Shaping a minibinder against DinB

The starting design is an 83-residue minibinder of three helices. It rests its first helix, third helix and tail on the loops and strands of its target, the putative damage-inducible protein DinB from Bacillales. All structures and outcomes here are computed, not measured.

Target sequence: MEKIQKTREKLLQSVRSLSNEQLNAVPEEGKWSIAQVLEHLYLMEMNTVDGILETLSKDEYNPTEEKPLYHILDRTVKRVAPDDLTPSEKFQTLEELIQKLEKSREALLQSIEGVSEEDLEQKSFIHRRYGLLSIRQWVSLIGYHEERHLQQIEEIKGTLLKKVN

Starting design: SEARLLRRLVREFEILLGAFKKLARKYPELQRNYRRFRRKYERFDRLSKNPTPRQIRELIREIRIELQKMQDIIEKYEGYMGQ

Helix 1 lies along target residues E60 to K67 and reaches I126 and L132, while helix 3 meets the target's R128, R129 and G131. Each design mutates the current lead, the best design so far, and is compared with it.

Design 1 makes E75Q in helix 3, where the glutamate forms salt bridges with target R79 and R129. After this mutation, the binder is predicted to hold the target more loosely than the starting design does. No reliable pose emerges, so the cause is uncertain.

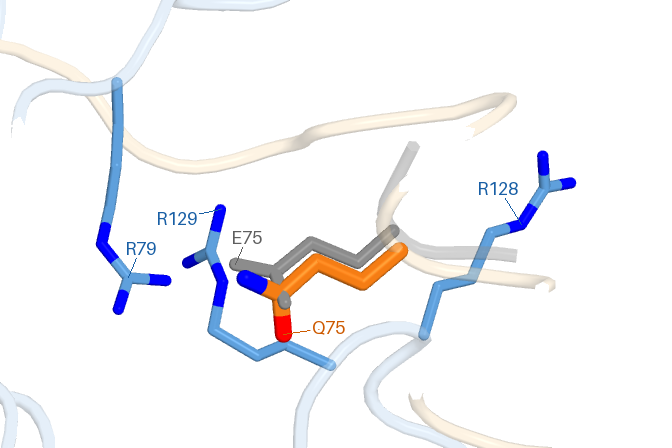
E75Q beside target R79 and R129, with the old side chain gray, the new one orange and target residues blue. Each close-up shows one of several predicted models, with close polar atoms joined by dashes; the text follows the consensus of the predictions, so the two can differ.

Design 2 makes I15R/M81I. I15 lies against target N62, I126 and L132, and M81, in the tail, against target I72 and H145. Introduced into the current lead, the pair produces a predicted loss in binding. The pose is uncertain; a charge in a largely nonpolar patch may be responsible, but neither mutation is tested alone.

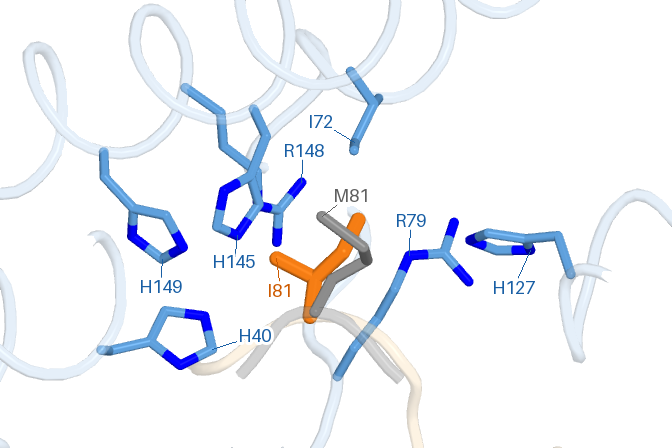
M81I near target I72 and H145.

Design 3 makes E12L in helix 1. E12 forms a salt bridge with target K67, and both touches target L132 and hydrogen-bonds to its backbone. The change decreases predicted affinity. The binder cannot be placed with confidence, plausibly because leucine can make neither polar bond.

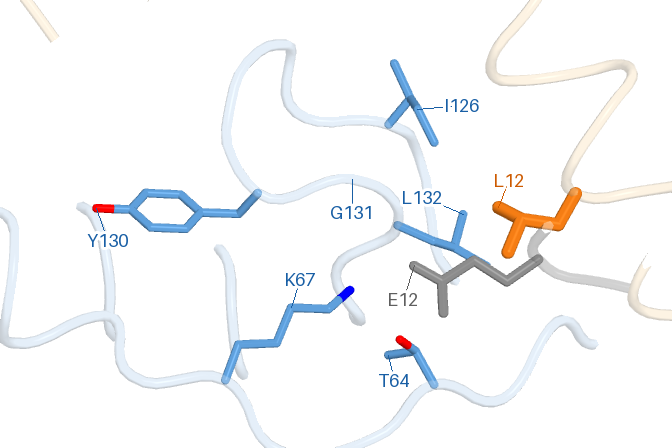
E12L near target K67 and L132.

Design 4, E12Y/A19E, replaces the same glutamate and an alanine that grazes target I126. In this variant, modelled binding is weaker than in the current lead. There is again no dependable pose. Losing the carboxylate could explain the result, though A19E may contribute.

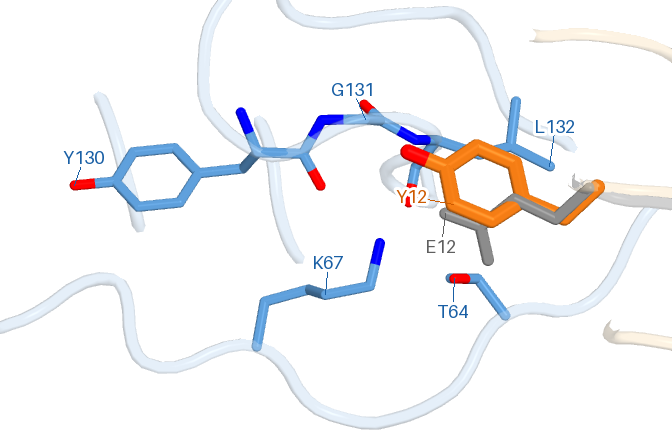
E12Y laid onto the earlier pose, near target K67 and L132.

Design 5, E75L, returns to the glutamate that pairs with target R79 and R129. The binder is expected to hold on about as tightly as the current lead, which is still the starting design. Leucine loses both salt bridges but stays against R129. Since glutamine fares worse, nonpolar packing may compensate for the missing charge.

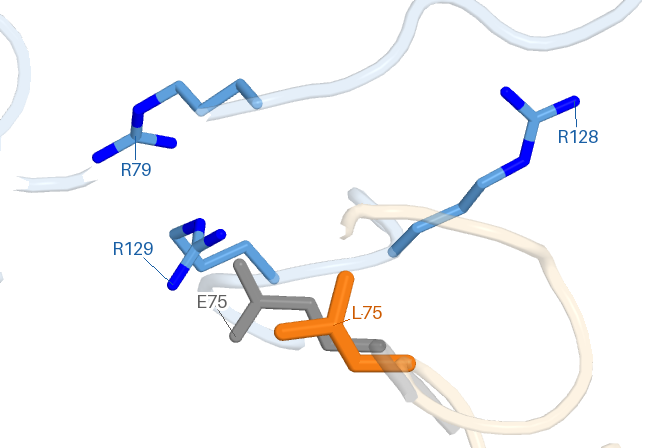
E75L beside target R79 and R129.

Design 6 makes R8I in helix 1, where the arginine rests on target P63. The mutation produces a large predicted gain in binding, and this design becomes the current lead. Isoleucine contacts both P63 and T64 of the target, although the binder's tail loses backbone hydrogen bonds. A compact, branched hydrocarbon probably fits this proline-containing loop better than a long, charged chain.

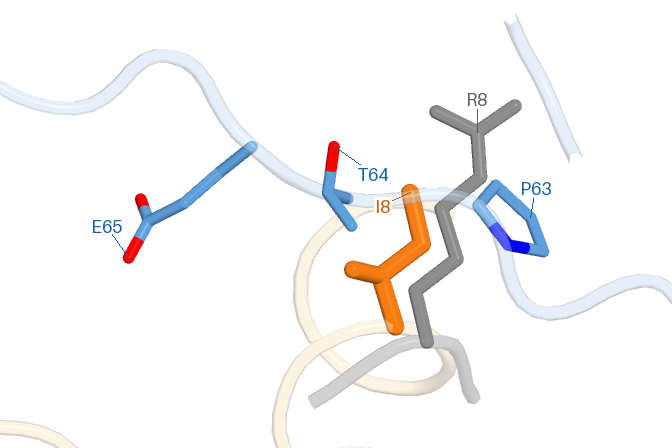
R8I beside target P63 and T64.

Design 7 makes L16V/Q71F. L16 in helix 1 touches target I126 and G131, and Q71 in helix 3 also touches G131. The change increases predicted affinity, and both mutations are carried forward. Valine only brushes I126, while phenylalanine spreads over target R129, Y130 and G131. The broader packing may outweigh the lost contact, but the two effects are not separated.

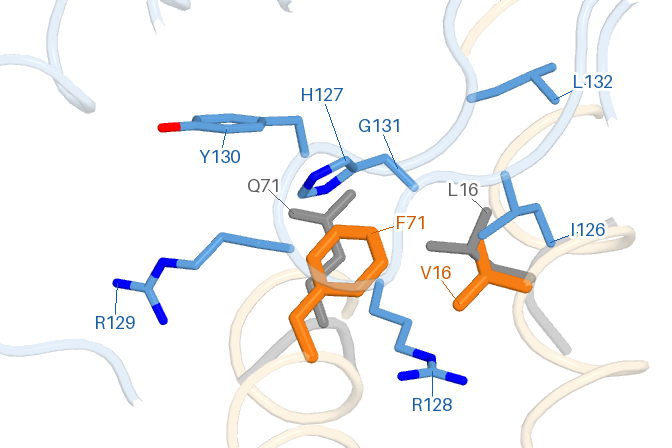
L16V and Q71F near target I126, R129, Y130 and G131.

Design 8 makes R11Q/G79F. R11 forms a salt bridge with target E60 and a hydrogen bond with target N62; G79, in the tail, skims target V80. Modelled binding is far weaker than in the current lead. Glutamine keeps the N62 contacts but loses the salt bridge, and phenylalanine settles on V80. The lost charge pair is a likely cause, though replacing a flexible glycine could also matter.

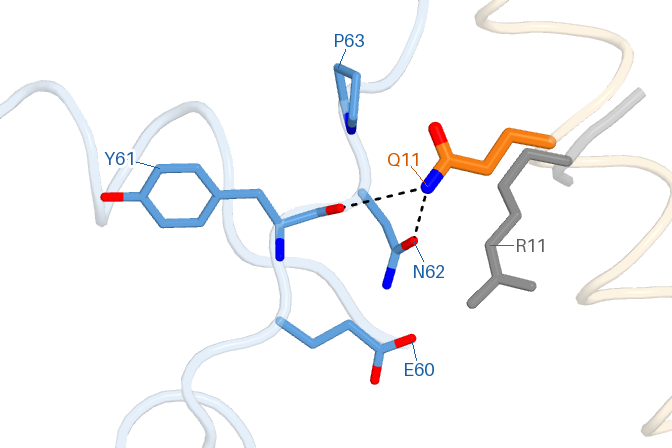
R11Q near target E60 and N62.

Design 9 makes E42R/E78L. E42 in helix 2 has no stable target contact, while E78 in helix 3 pairs with target R128. The binder is predicted to hold on about as tightly as before, and neither mutation is kept. R42 remains off the interface and leucine leans on R128, suggesting that this salt bridge is dispensable.

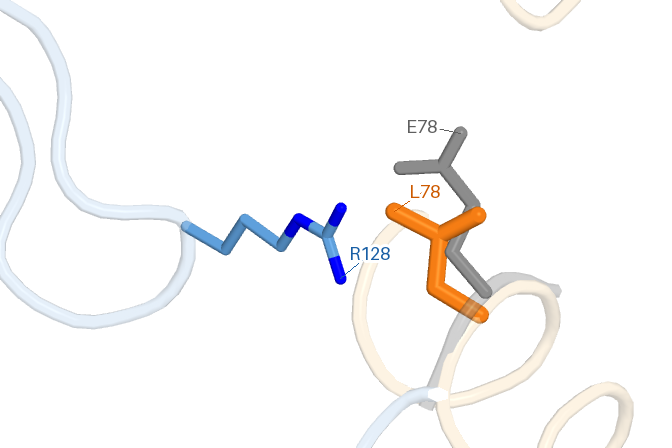
E78L beside target R128.

Design 10, I8K, replaces the isoleucine lying on target P63 and T64. It produces a large loss in computed binding. Like the original arginine, lysine touches only P63, supporting the inference that this site prefers a branched nonpolar group to a flexible positive one.

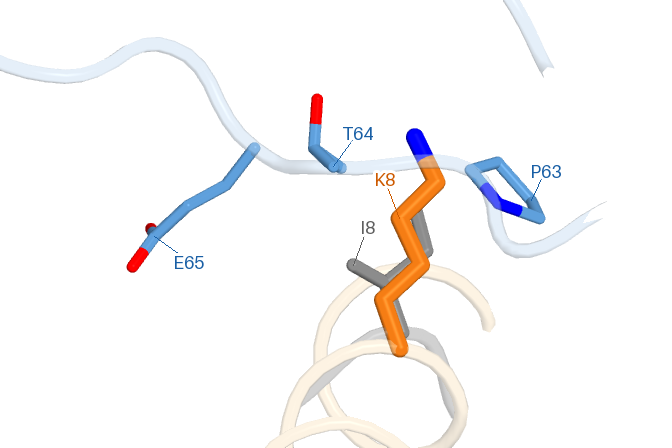
I8K beside target P63 and T64.

Design 11 makes E2L/F71L. E2 in helix 1 has no lasting target contact, and F71 covers target R129, Y130 and G131. The change increases predicted affinity, and both mutations join the current lead. L2 stays off the interface, L71 touches only G131, and binder E75 regains the packing against R129 that it lost in design 7. The smaller residue may leave E75 more room, although E2L could also contribute.

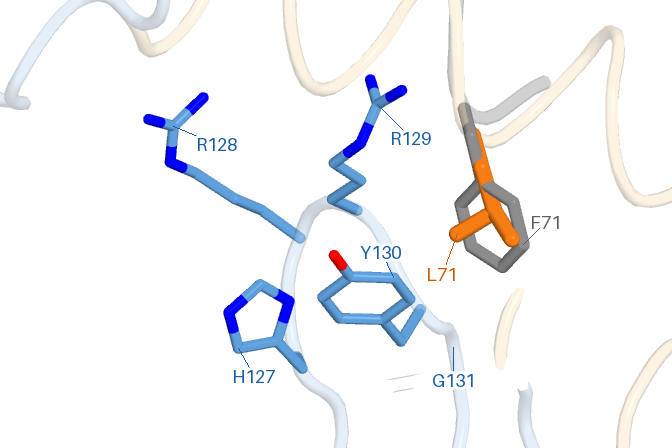
F71L near target R129, Y130 and G131.

Design 12 makes L5K/E12D in helix 1. L5 rests on target E65, and E12 bonds to target K67 and L132. Modelled binding is far weaker than in the current lead. Lysine scarcely reaches E65, aspartate keeps the K67 salt bridge but loses L132, and binder I15 loses target I126. Aspartate, one carbon shorter, probably cannot reach the L132 backbone, though L5K may share the blame.

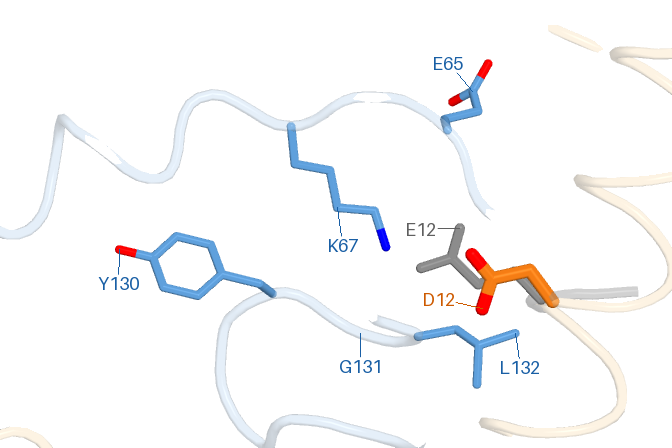
E12D near target K67 and L132.

Design 13 makes Y80F in the tail, where the tyrosine now touches target D83. The binder is expected to hold on about as tightly as the current lead, which stays in place. Phenylalanine contacts target I72, R79, H127 and R129, and its backbone hydrogen-bonds to that of target V80. Why these added contacts bring no gain is unclear.

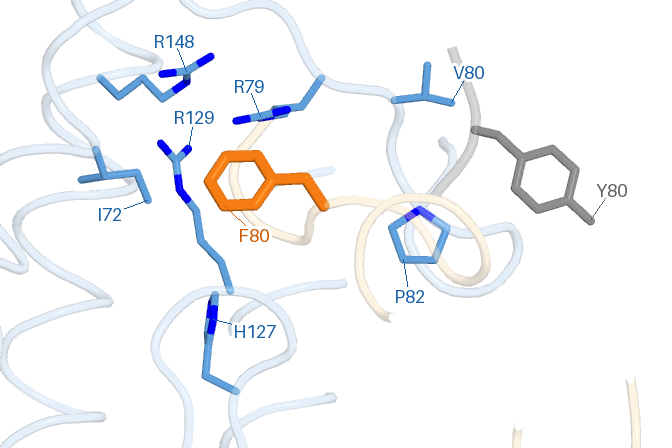
Y80F near target I72, R79, V80 and H127, with the old binder laid onto the new pose.

Design 14, R11M/E12V, replaces the neighbors that form salt bridges with target E60 and K67. Together the mutations produce a large predicted loss in binding. No trustworthy pose results, probably because nonpolar side chains cannot supply the polar bonds that position helix 1.

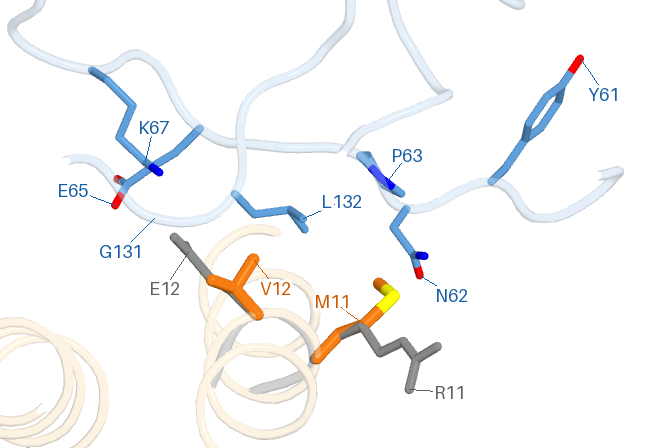
R11M and E12V laid onto the earlier pose, near target N62, K67 and L132.

Design 15, R38E/D45R, reverses two charges in helix 2, neither in steady contact with the target. The change leaves predicted affinity about the same and is not kept. Both new residues also lie off the interface, which likely explains the tolerance.

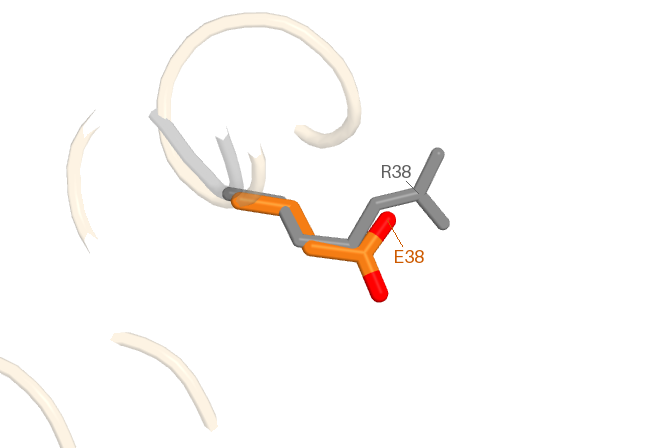
R38E, with no target residue close enough to draw.

Design 16 makes E12L/G82L, replacing the partner of target K67 and L132 and a tail glycine with no stable contact. Modelled binding is far weaker than in the current lead. The pose is unresolved. E12L is already harmful alone in design 3, so it probably accounts for at least part of the loss.

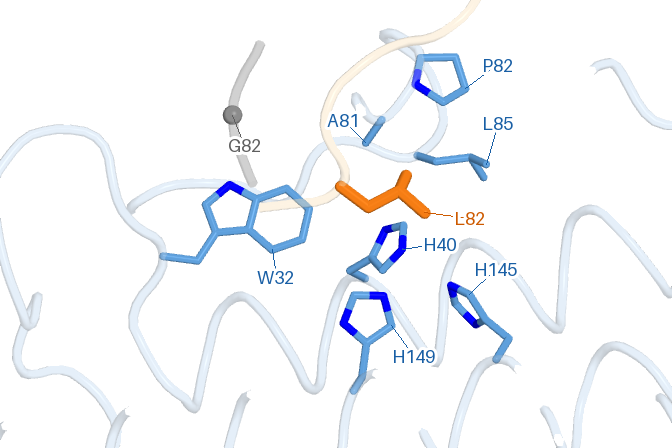
G82L laid onto the earlier pose, near target W32, A81 and P82.

Design 17 makes R35E/E78G. R35 in helix 2 is off the interface, and E78 now only grazes target P82 and R128. The binder is predicted to hold on about as tightly as the current lead, which is retained. Neither new residue makes steady contact, the pose shifts, and binder V16 settles against target I126. The side chain at binder position 78 again appears to matter little.

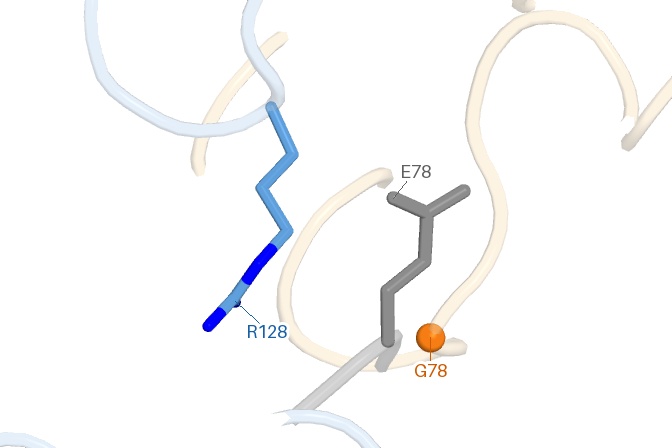
E78G beside target R128.

The best overall is design 11, which carries E2L/R8I/L16V/Q71L relative to the start and is predicted to bind far better, in a confidently modelled pose.

Final design: SLARLLRILVREFEIVLGAFKKLARKYPELQRNYRRFRRKYERFDRLSKNPTPRQIRELIREIRIELQKMLDIIEKYEGYMGQ

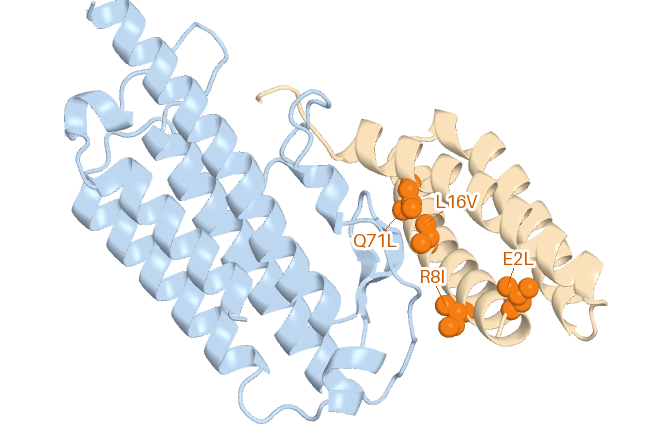
The final complex, with the target pale blue, the binder pale orange and side chains that differ from the start as orange spheres.

The predictions favor a binder anchored by helix 1, with isoleucine at position 8 for target P63 and T64, arginine at 11 for target E60 and N62, and glutamate at 12 to reach both target K67 and the L132 backbone. Nonpolar L5 and I15 appear worth keeping, although their evidence, like that for R11, comes from paired mutations. On helix 3, the predictions favor leucine at 71 against target G131, also tested only in a pair, and glutamate or leucine at 75 against target R129.

The changes tried in helix 2 and at binder positions 78 and 80 make little predicted difference. The choices to avoid are a long positive side chain at 8, glutamine at 75, and replacement of R11 or E12.